Our target is subunit F of the Na(+)-translocating NADH-quinone reductase, a bacterial respiratory sodium pump. The site combines a helical face with neighbouring strands and loops, and our binder is a nanobody.

Here is the target: MEFTEEELHYMAMNFIGEELQKMGFEFLAVNSKLKKHPQFVTYKKNEKNIFVLVQASLPPDDYTRLPAIASKMVAHAREQDARVWFAGVGITHADDLSRKPVKGEAYKLLFNGFNFLS

And here is the starting nanobody: QVQLVETGGGLVQPGGSLRLSCTASGYTNRYYIYNWVRQAPGKGLEWLSGISGDGSETYYVDSVKGRFTISRDNAKNTLYLQMNSLQPDDTAVYFCARAFFPGTPDVLQYWGQGTQVTVSS

Structure prediction before any mutation:
């Protein structure tokens, strides 16, 4: 059985949220609904807030490709004196990175770090 | 990193009660959902209940409403599952898990090691 788009989004958000926490960020907002951006707004003392865009992708899509809303988000963040980071997360079957994940079978999350858009 | 440690499991008679605890170490915030999930022998994972990191939102699967109560002590970063009217089919390993969303064990990320609850005469 395949994962829904919403489930894949939650998987990516759970992963990226933990990565941000490991880096010492606190969350000012978490927007979990599909298509609601940014997915996270982070705070760290003495640093600008960061609007974090999170996008889940399935094979064969390039999980590092910037989302269409990237330029609009950069413009919006500039008005708020905030930065924008993009986190692309590829989700694949554990046995073969070219296969889509299957519910009940092992899967793998691919993440090549944050892209600093501003 | 976050660690989740469940305690409070054990052997109880049918009709009895147990209170499970899960202590979370590490960073938390009000956007996290802390969840209870169980796995009966030979069965899949069953999500039971969730609570937000500040305790303001609670969630239950219909089958346990009225018998199980989730709660949280924010100062201790500890969540509880009060289980009443226990029956043999409640026998399972009970896990706590953290995510940004309630339900659906497939998308939960951080898990404790579990605590055994056995309901038997």
């Amino acid at each position: 059985m395949e994962f829904t788009e919403e489930e894949l989004h939650y998987m990516a958000m759970n992963f990226i949220g933990e990565e941000l926490q490991k880096m010492g960020f606190e969350f000012l907002a978490v927007n979990s609904k599909l298509k609601k951006h940014p997915q996270f707004v982070t705070y760290k003392k003495n640093e600008k807030n960061i609007f974090v865009l999170v996008q889940a992708s399935l094979p064969p899509d390039d999980y590092t490709r910037l989302p269409a809303i990237a330029s609009k988000m950069v413009a919006h963040a500039r008005e708020q004196d905030a930065r924008v980071w993009f986190a692309g997360v590829g989700i694949t079957h554990a046995d073969d990175l070219s296969r889509k994940p299957v519910k009940g079978e092992a899967y793998k999350l691919l993440f090549n770090g944050f892209n600093f858009l501003s | 990193q976050v660690q989740l440690v469940e305690t409070g499991g054990g052997l109880v008679q049918p009709g009895g009660s147990l209170r499970l605890s899960c202590t979370a170490s590490g960073y938390t915030n009000r956007y996290y959902i802390y969840n209870w999930v169980r796995q009966a022998p030979g069965k899949g994972l069953e999500w039971l209940s969730g609570i937000s990191g500040d305790g303001s939102e609670t969630y239950y699967v219909d089958s346990v409403k009225g018998r199980f109560t989730i709660s949280r002590d924010n100062a201790k970063n500890t969540l509880y599952l009060q289980m009443n009217s226990l029956q043999p089919d409640d026998t399972a390993v009970y896990f706590c898990a953290r995510a940004f969303f309630p339900g659906t064990p497939d998308v939960l990320q951080y898990w404790g090691q579990g605590t055994q609850v056995t309901v038997s005469s």

Every structure is a computer model, and every outcome is predicted by scoring such models, with nothing measured. Residues are numbered sequentially along each chain, without an antibody scheme.

At the outset, the binder's CDR1 loop lies against target Phe27 through Val30. From CDR3, Phe100 packs among target Asn14, Gly17, Phe27, Val30 and Phe40, while Arg98 forms a salt bridge with target Glu18. Each round makes one change to the working design, our best binder so far.

## Round 1: Position 31

We begin in CDR1 with tyrosine 31 to arginine. The tyrosine rests on target Phe27, Leu28, Ala29 and Val30, and hydrogen-bonds to the Leu28 backbone.

Predicted binding is sharply reduced, so we keep tyrosine. The variant has no reliable modelled position on the target. A flexible, charged side chain is probably a poor substitute for a ring on this nonpolar patch.

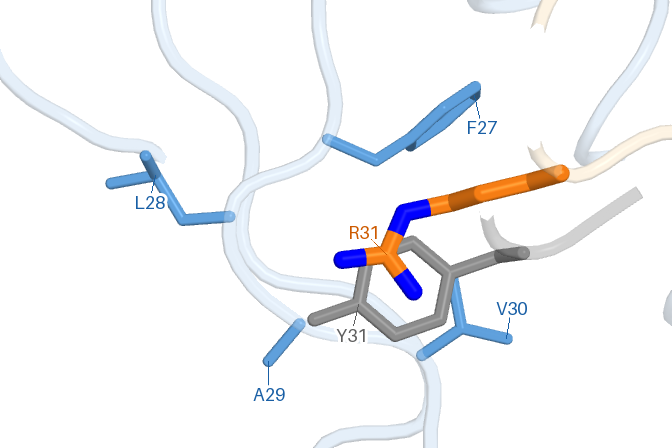
Tyrosine 31 (gray) to arginine (orange), with target Phe27, Leu28, Ala29 and Val30 in blue. Each close-up shows one of several predicted models, with close polar atoms joined by dashes; the discussion ignores those that don't recur across predictions.

## Round 2: Position 29

Nearby, we change asparagine 29 to glutamate. The asparagine leans on target Phe27.

This variant is inferior by the score, and we drop it. Its placement is uncertain, so we can only suggest that a longer, negative side chain sits badly near target Glu26.

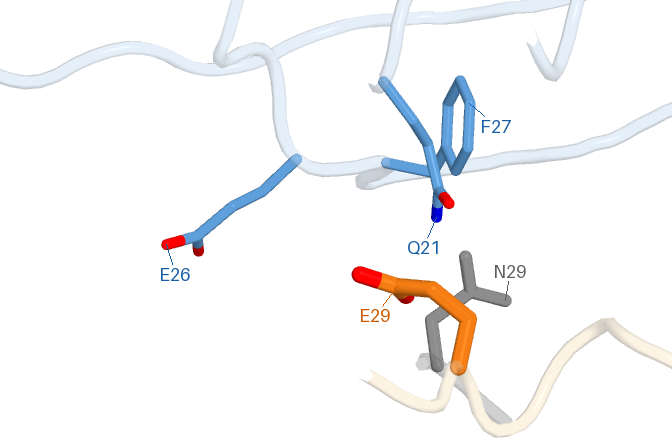
Asparagine 29 to glutamate, with target Gln21, Glu26 and Phe27.

## Round 3: Position 101

In CDR3, we try phenylalanine 101 to tyrosine, at a ring that lies against target Tyr10.

Predicted binding is improved, and Tyr101 joins the working design. It keeps that contact, and now both touches and hydrogen-bonds to target Asn14, which plausibly explains the gain. Its neighbours adjust too: binder Thr104 meets target Tyr10, binder Asp106 pairs with target Lys103, and binder Gln109 leaves target Asn14.

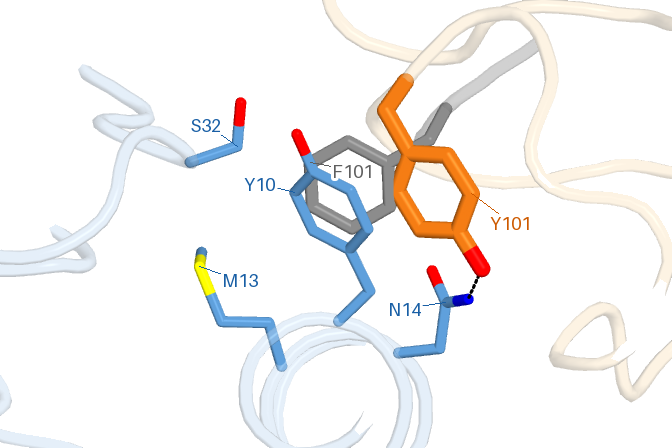
Phenylalanine 101 to tyrosine, with target Tyr10, Met13, Asn14 and Ser32.

## Round 4: Position 106

Now take aspartate 106 to tyrosine. This CDR3 aspartate has a salt bridge to target Lys103, but also sits near the like charge of target Glu7.

By the score, the result is far inferior, and aspartate stays. No dependable complex emerges. Losing the salt bridge may cost more than relieving the repulsion gains.

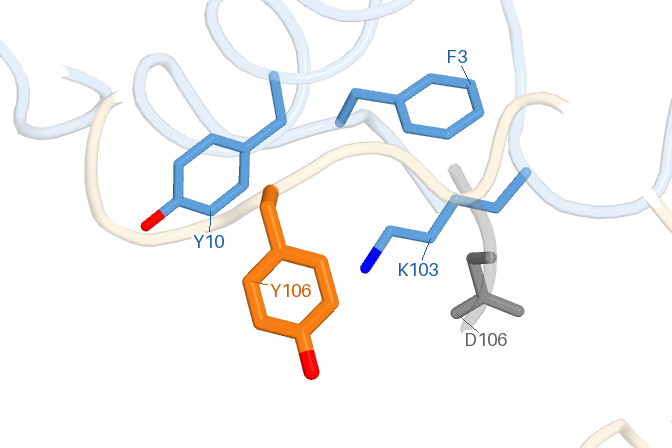
Aspartate 106 to tyrosine, laid onto the earlier design's pose, with target Phe3, Tyr10 and Lys103.

## Round 5: Position 106

What about aspartate 106 to phenylalanine, which also removes the charge beside target Lys103 and Glu7?

Predicted binding is again greatly reduced, with no trustworthy placement, and we keep aspartate. Both rings fare badly in this working design, which points to lost charge or added bulk rather than the hydroxyl.

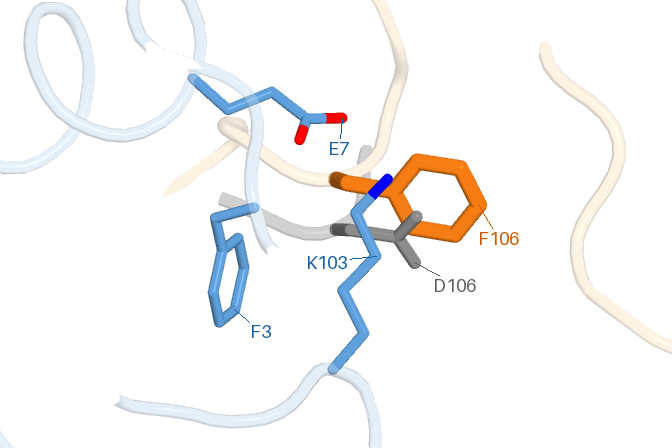
Aspartate 106 to phenylalanine, with target Phe3, Glu7 and Lys103.

## Round 6: Position 107

Next door, we change valine 107 to tyrosine. The valine nestles among target Phe3, Glu7, Tyr10 and Met11.

The change reduces predicted binding, so valine remains. The model is too uncertain to give new contacts, but a space that suits valine may be too tight for a ring.

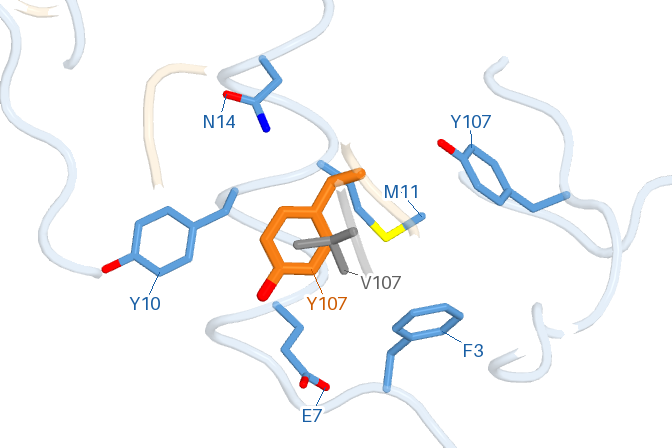
Valine 107 to tyrosine, with target residues including Phe3, Glu7, Tyr10 and Met11.

## Round 7: Position 27

Back in CDR1, tyrosine 27 to serine removes a ring that touches target Gln21.

Predicted binding is essentially unchanged, and we stay with tyrosine. Serine finds no lasting partner, which suggests that the Gln21 contact contributes little.

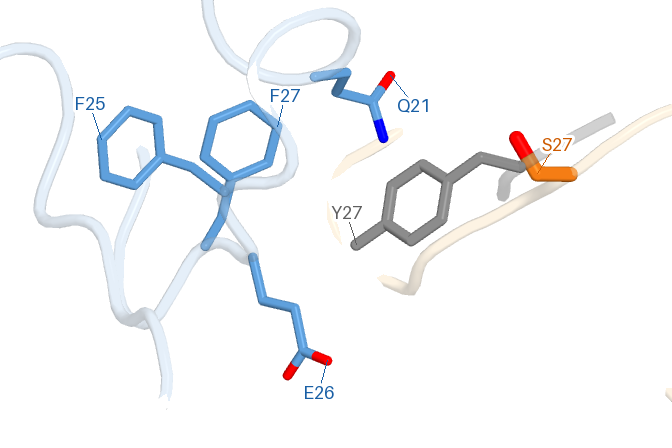
Tyrosine 27 to serine, with target Gln21, Phe25, Glu26 and Phe27.

## Round 8: Position 109

Consider glutamine 109 to tryptophan, in CDR3. The glutamine hydrogen-bonds to the backbone of target Met11.

The two are about level by the score, so glutamine stays. Tryptophan lies against target Phe15 and Leu109 and hydrogen-bonds to target Tyr107, perhaps just repaying the bond it gives up.

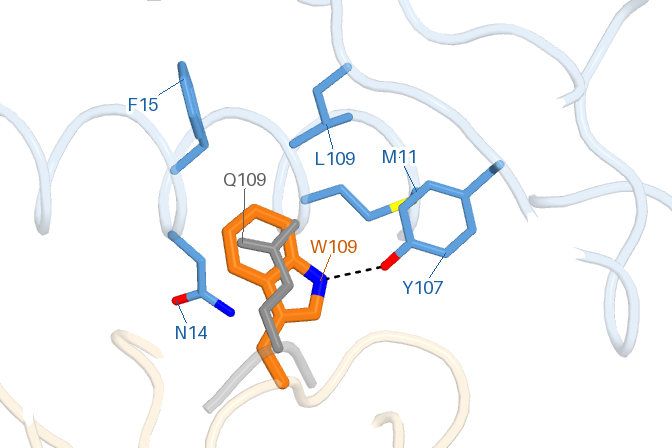
Glutamine 109 to tryptophan, with target Met11, Asn14, Phe15, Tyr107 and Leu109.

## Round 9: Position 104

Also in CDR3, we change threonine 104 to leucine. The threonine sits against target Tyr10.

This design is superior by the score, and we carry it forward. Leucine touches the same ring, and its larger nonpolar surface probably suits it better. Elsewhere, binder Tyr27 reaches target Glu26, and binder Tyr110 takes over from Tyr101 in packing against target Asn14. Binder Asp106 loses both its salt bridge and its closeness to target Glu7.

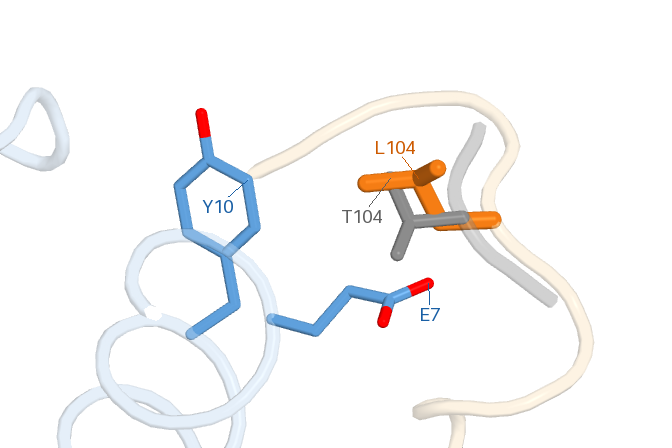
Threonine 104 to leucine, with target Glu7 and Tyr10.

## Round 10: Position 108

Leucine 108 to tyrosine alters a CDR3 residue with no consistent target contact.

Predicted binding improves, and we adopt Tyr108. It only grazes target Asn14 and Tyr107, so the benefit may be indirect. New hydrogen bonds link binder Tyr32 and Arg98 to target Gln21, and the binder's Val107 backbone to target Asn14.

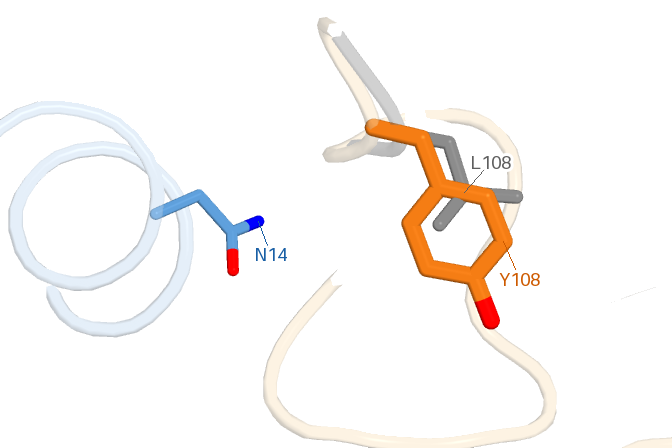
Leucine 108 to tyrosine, with target Asn14.

## Round 11: Position 106

We return to aspartate 106 to tyrosine. By now, the aspartate only brushes target Phe3 and Lys103.

This time predicted binding is about the same, and we keep aspartate. The ring rests on target Phe3 and Gly104, while binder Arg98 loses its bond to target Gln21. Why the contrast with round 4? Probably because there is no longer a salt bridge here to lose.

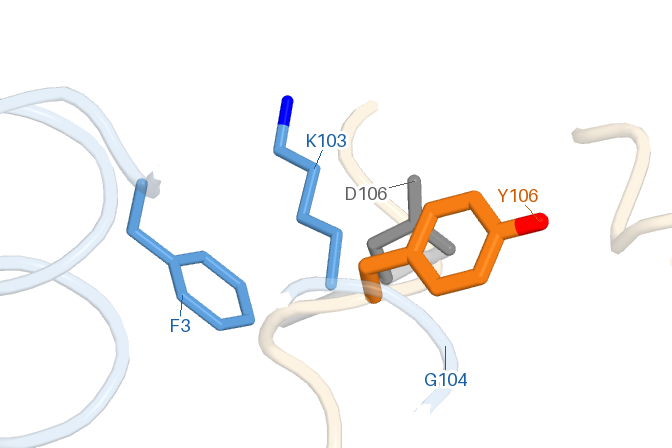
Aspartate 106 to tyrosine, with target Phe3, Lys103 and Gly104.

## Round 12: Position 29

In CDR1, we try asparagine 29 to serine. The asparagine now makes only glancing contact with target Phe27.

Serine is superior by the score and enters the working design. It touches Phe27 just as lightly, and the hydrogen bonds from binder Tyr32 and Arg98 to target Gln21 disappear. The contacts do not explain this gain.

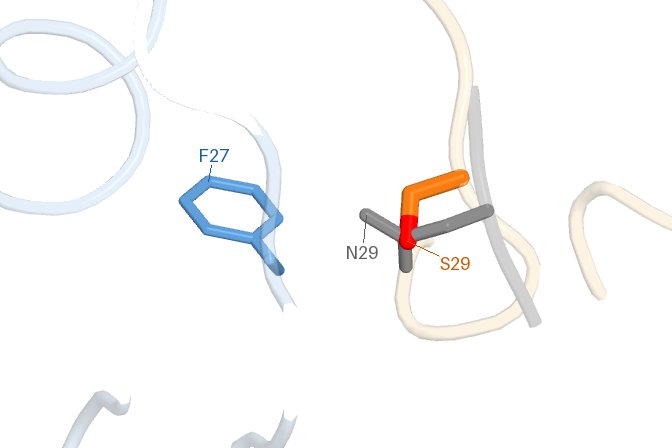
Asparagine 29 to serine, with target Phe27.

## Round 13: Position 99

Alanine 99 to glycine trims a CDR3 residue that scarcely reaches target Asn14.

Predicted binding holds roughly steady, and alanine stays. Glycine keeps that faint contact, and shifts elsewhere may cancel out: for example, binder Tyr31 gains target Phe27 while binder Val107 loses target Phe3.

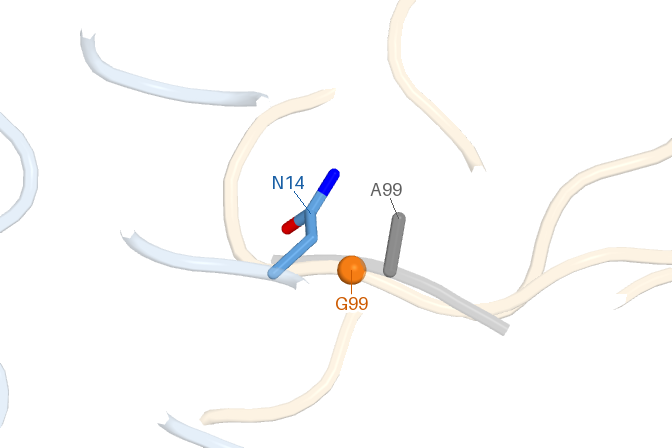
Alanine 99 to glycine, with target Asn14.

## Round 14: Position 106

With binder Ser29 in place, we revisit aspartate 106 to tyrosine. The aspartate skims target Phe3, Lys103 and Tyr107.

The score shows no clear difference, so the working design stands. Tyrosine settles against target Phe3, Lys103 and Gly104, apparently for little net return.

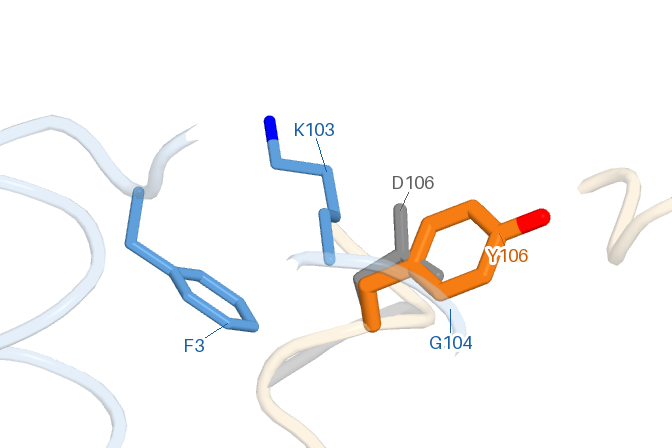
Aspartate 106 to tyrosine, beside target Phe3, Lys103 and Gly104.

## Round 15: Position 30

Next comes arginine 30 to lysine, at a CDR1 position with no stable partner on the target.

Predicted binding is effectively unchanged, and we retain arginine. Lysine finds no partner either, and a swap that preserves charge away from the interface presumably disturbs little.

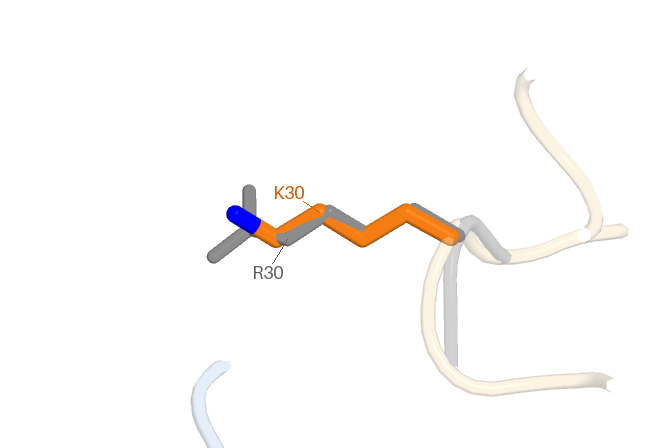
Arginine 30 to lysine, with no target residue close enough to draw.

## Round 16: Position 31

Tyrosine 31 to phenylalanine removes a hydroxyl. The tyrosine covers target Leu28, Ala29 and Val30 and hydrogen-bonds to the Leu28 backbone.

The variant is comparable by the score, and tyrosine stays. Phenylalanine lacks the hydrogen bond but covers those residues and target Phe27. Together with round 1, this suggests that the ring matters more than its hydroxyl.

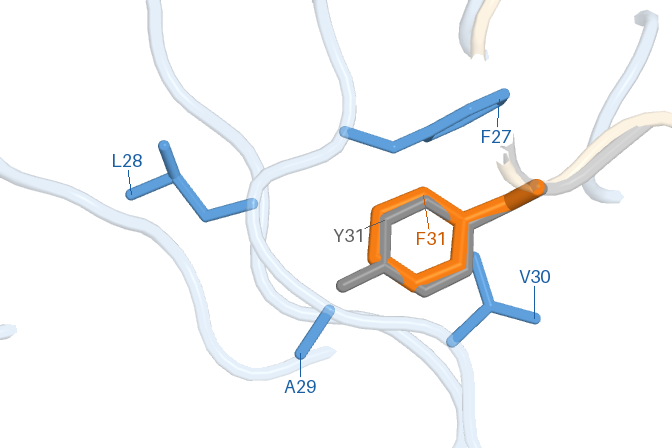
Tyrosine 31 to phenylalanine, with target Phe27, Leu28, Ala29 and Val30.

## Round 17: Position 106

Now we try aspartate 106 to tryptophan, where the aspartate lightly touches target Phe3, Lys103 and Tyr107.

Predicted binding is much the same, and we keep aspartate. Tryptophan lies against target Phe3 and Lys103. With the salt bridge already gone, this position seems to tolerate a ring without rewarding it.

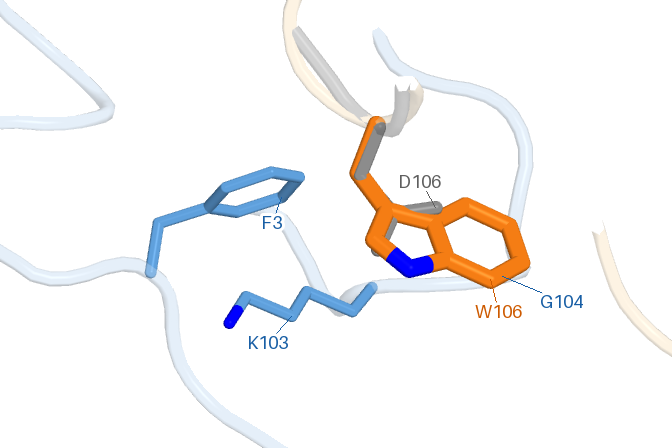
Aspartate 106 to tryptophan, with target Phe3, Lys103 and Gly104.

## The resulting design

The best of the series carries phenylalanine 101 to tyrosine, threonine 104 to leucine, leucine 108 to tyrosine and asparagine 29 to serine. Its predicted binding is greatly improved over the start, and its interface is modelled with confidence.

Here is its sequence: QVQLVETGGGLVQPGGSLRLSCTASGYTSRYYIYNWVRQAPGKGLEWLSGISGDGSETYYVDSVKGRFTISRDNAKNTLYLQMNSLQPDDTAVYFCARAFYPGLPDVYQYWGQGTQVTVSS

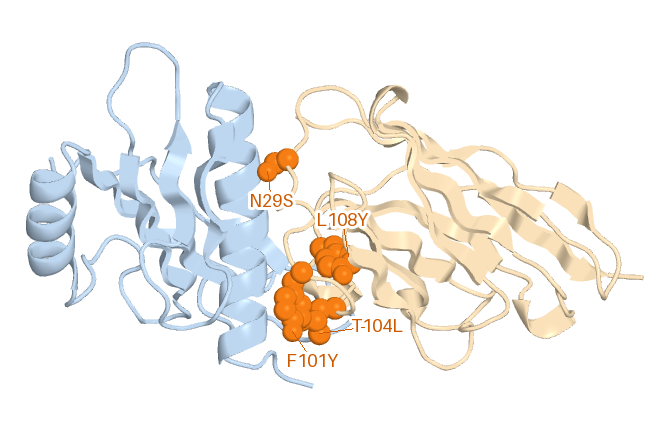
The whole final complex, with the target pale blue, the binder pale orange and side chains that differ from the start as orange spheres.

So what does this target want? The predictions favor an aromatic ring at binder position 31, over the target's nonpolar strand. Around target Tyr10, they favor tyrosine at binder position 101 and leucine at 104, with a compact valine nearby at 107. They also prefer tyrosine at 108 and a small serine at 29, for less clear reasons.

Binder Phe100, packed between helix and strands, and Arg98, paired with target Glu18, look like anchors, though no round tests them. Binder positions 27, 30, 99 and 109 tolerate the alternatives we try.

In the binder, the predictions argue against arginine at 31, glutamate at 29 and a bulky ring at 107. They also disfavor a ring at 106 while the aspartate there pairs with target Lys103, so judge each change in the design that will carry it.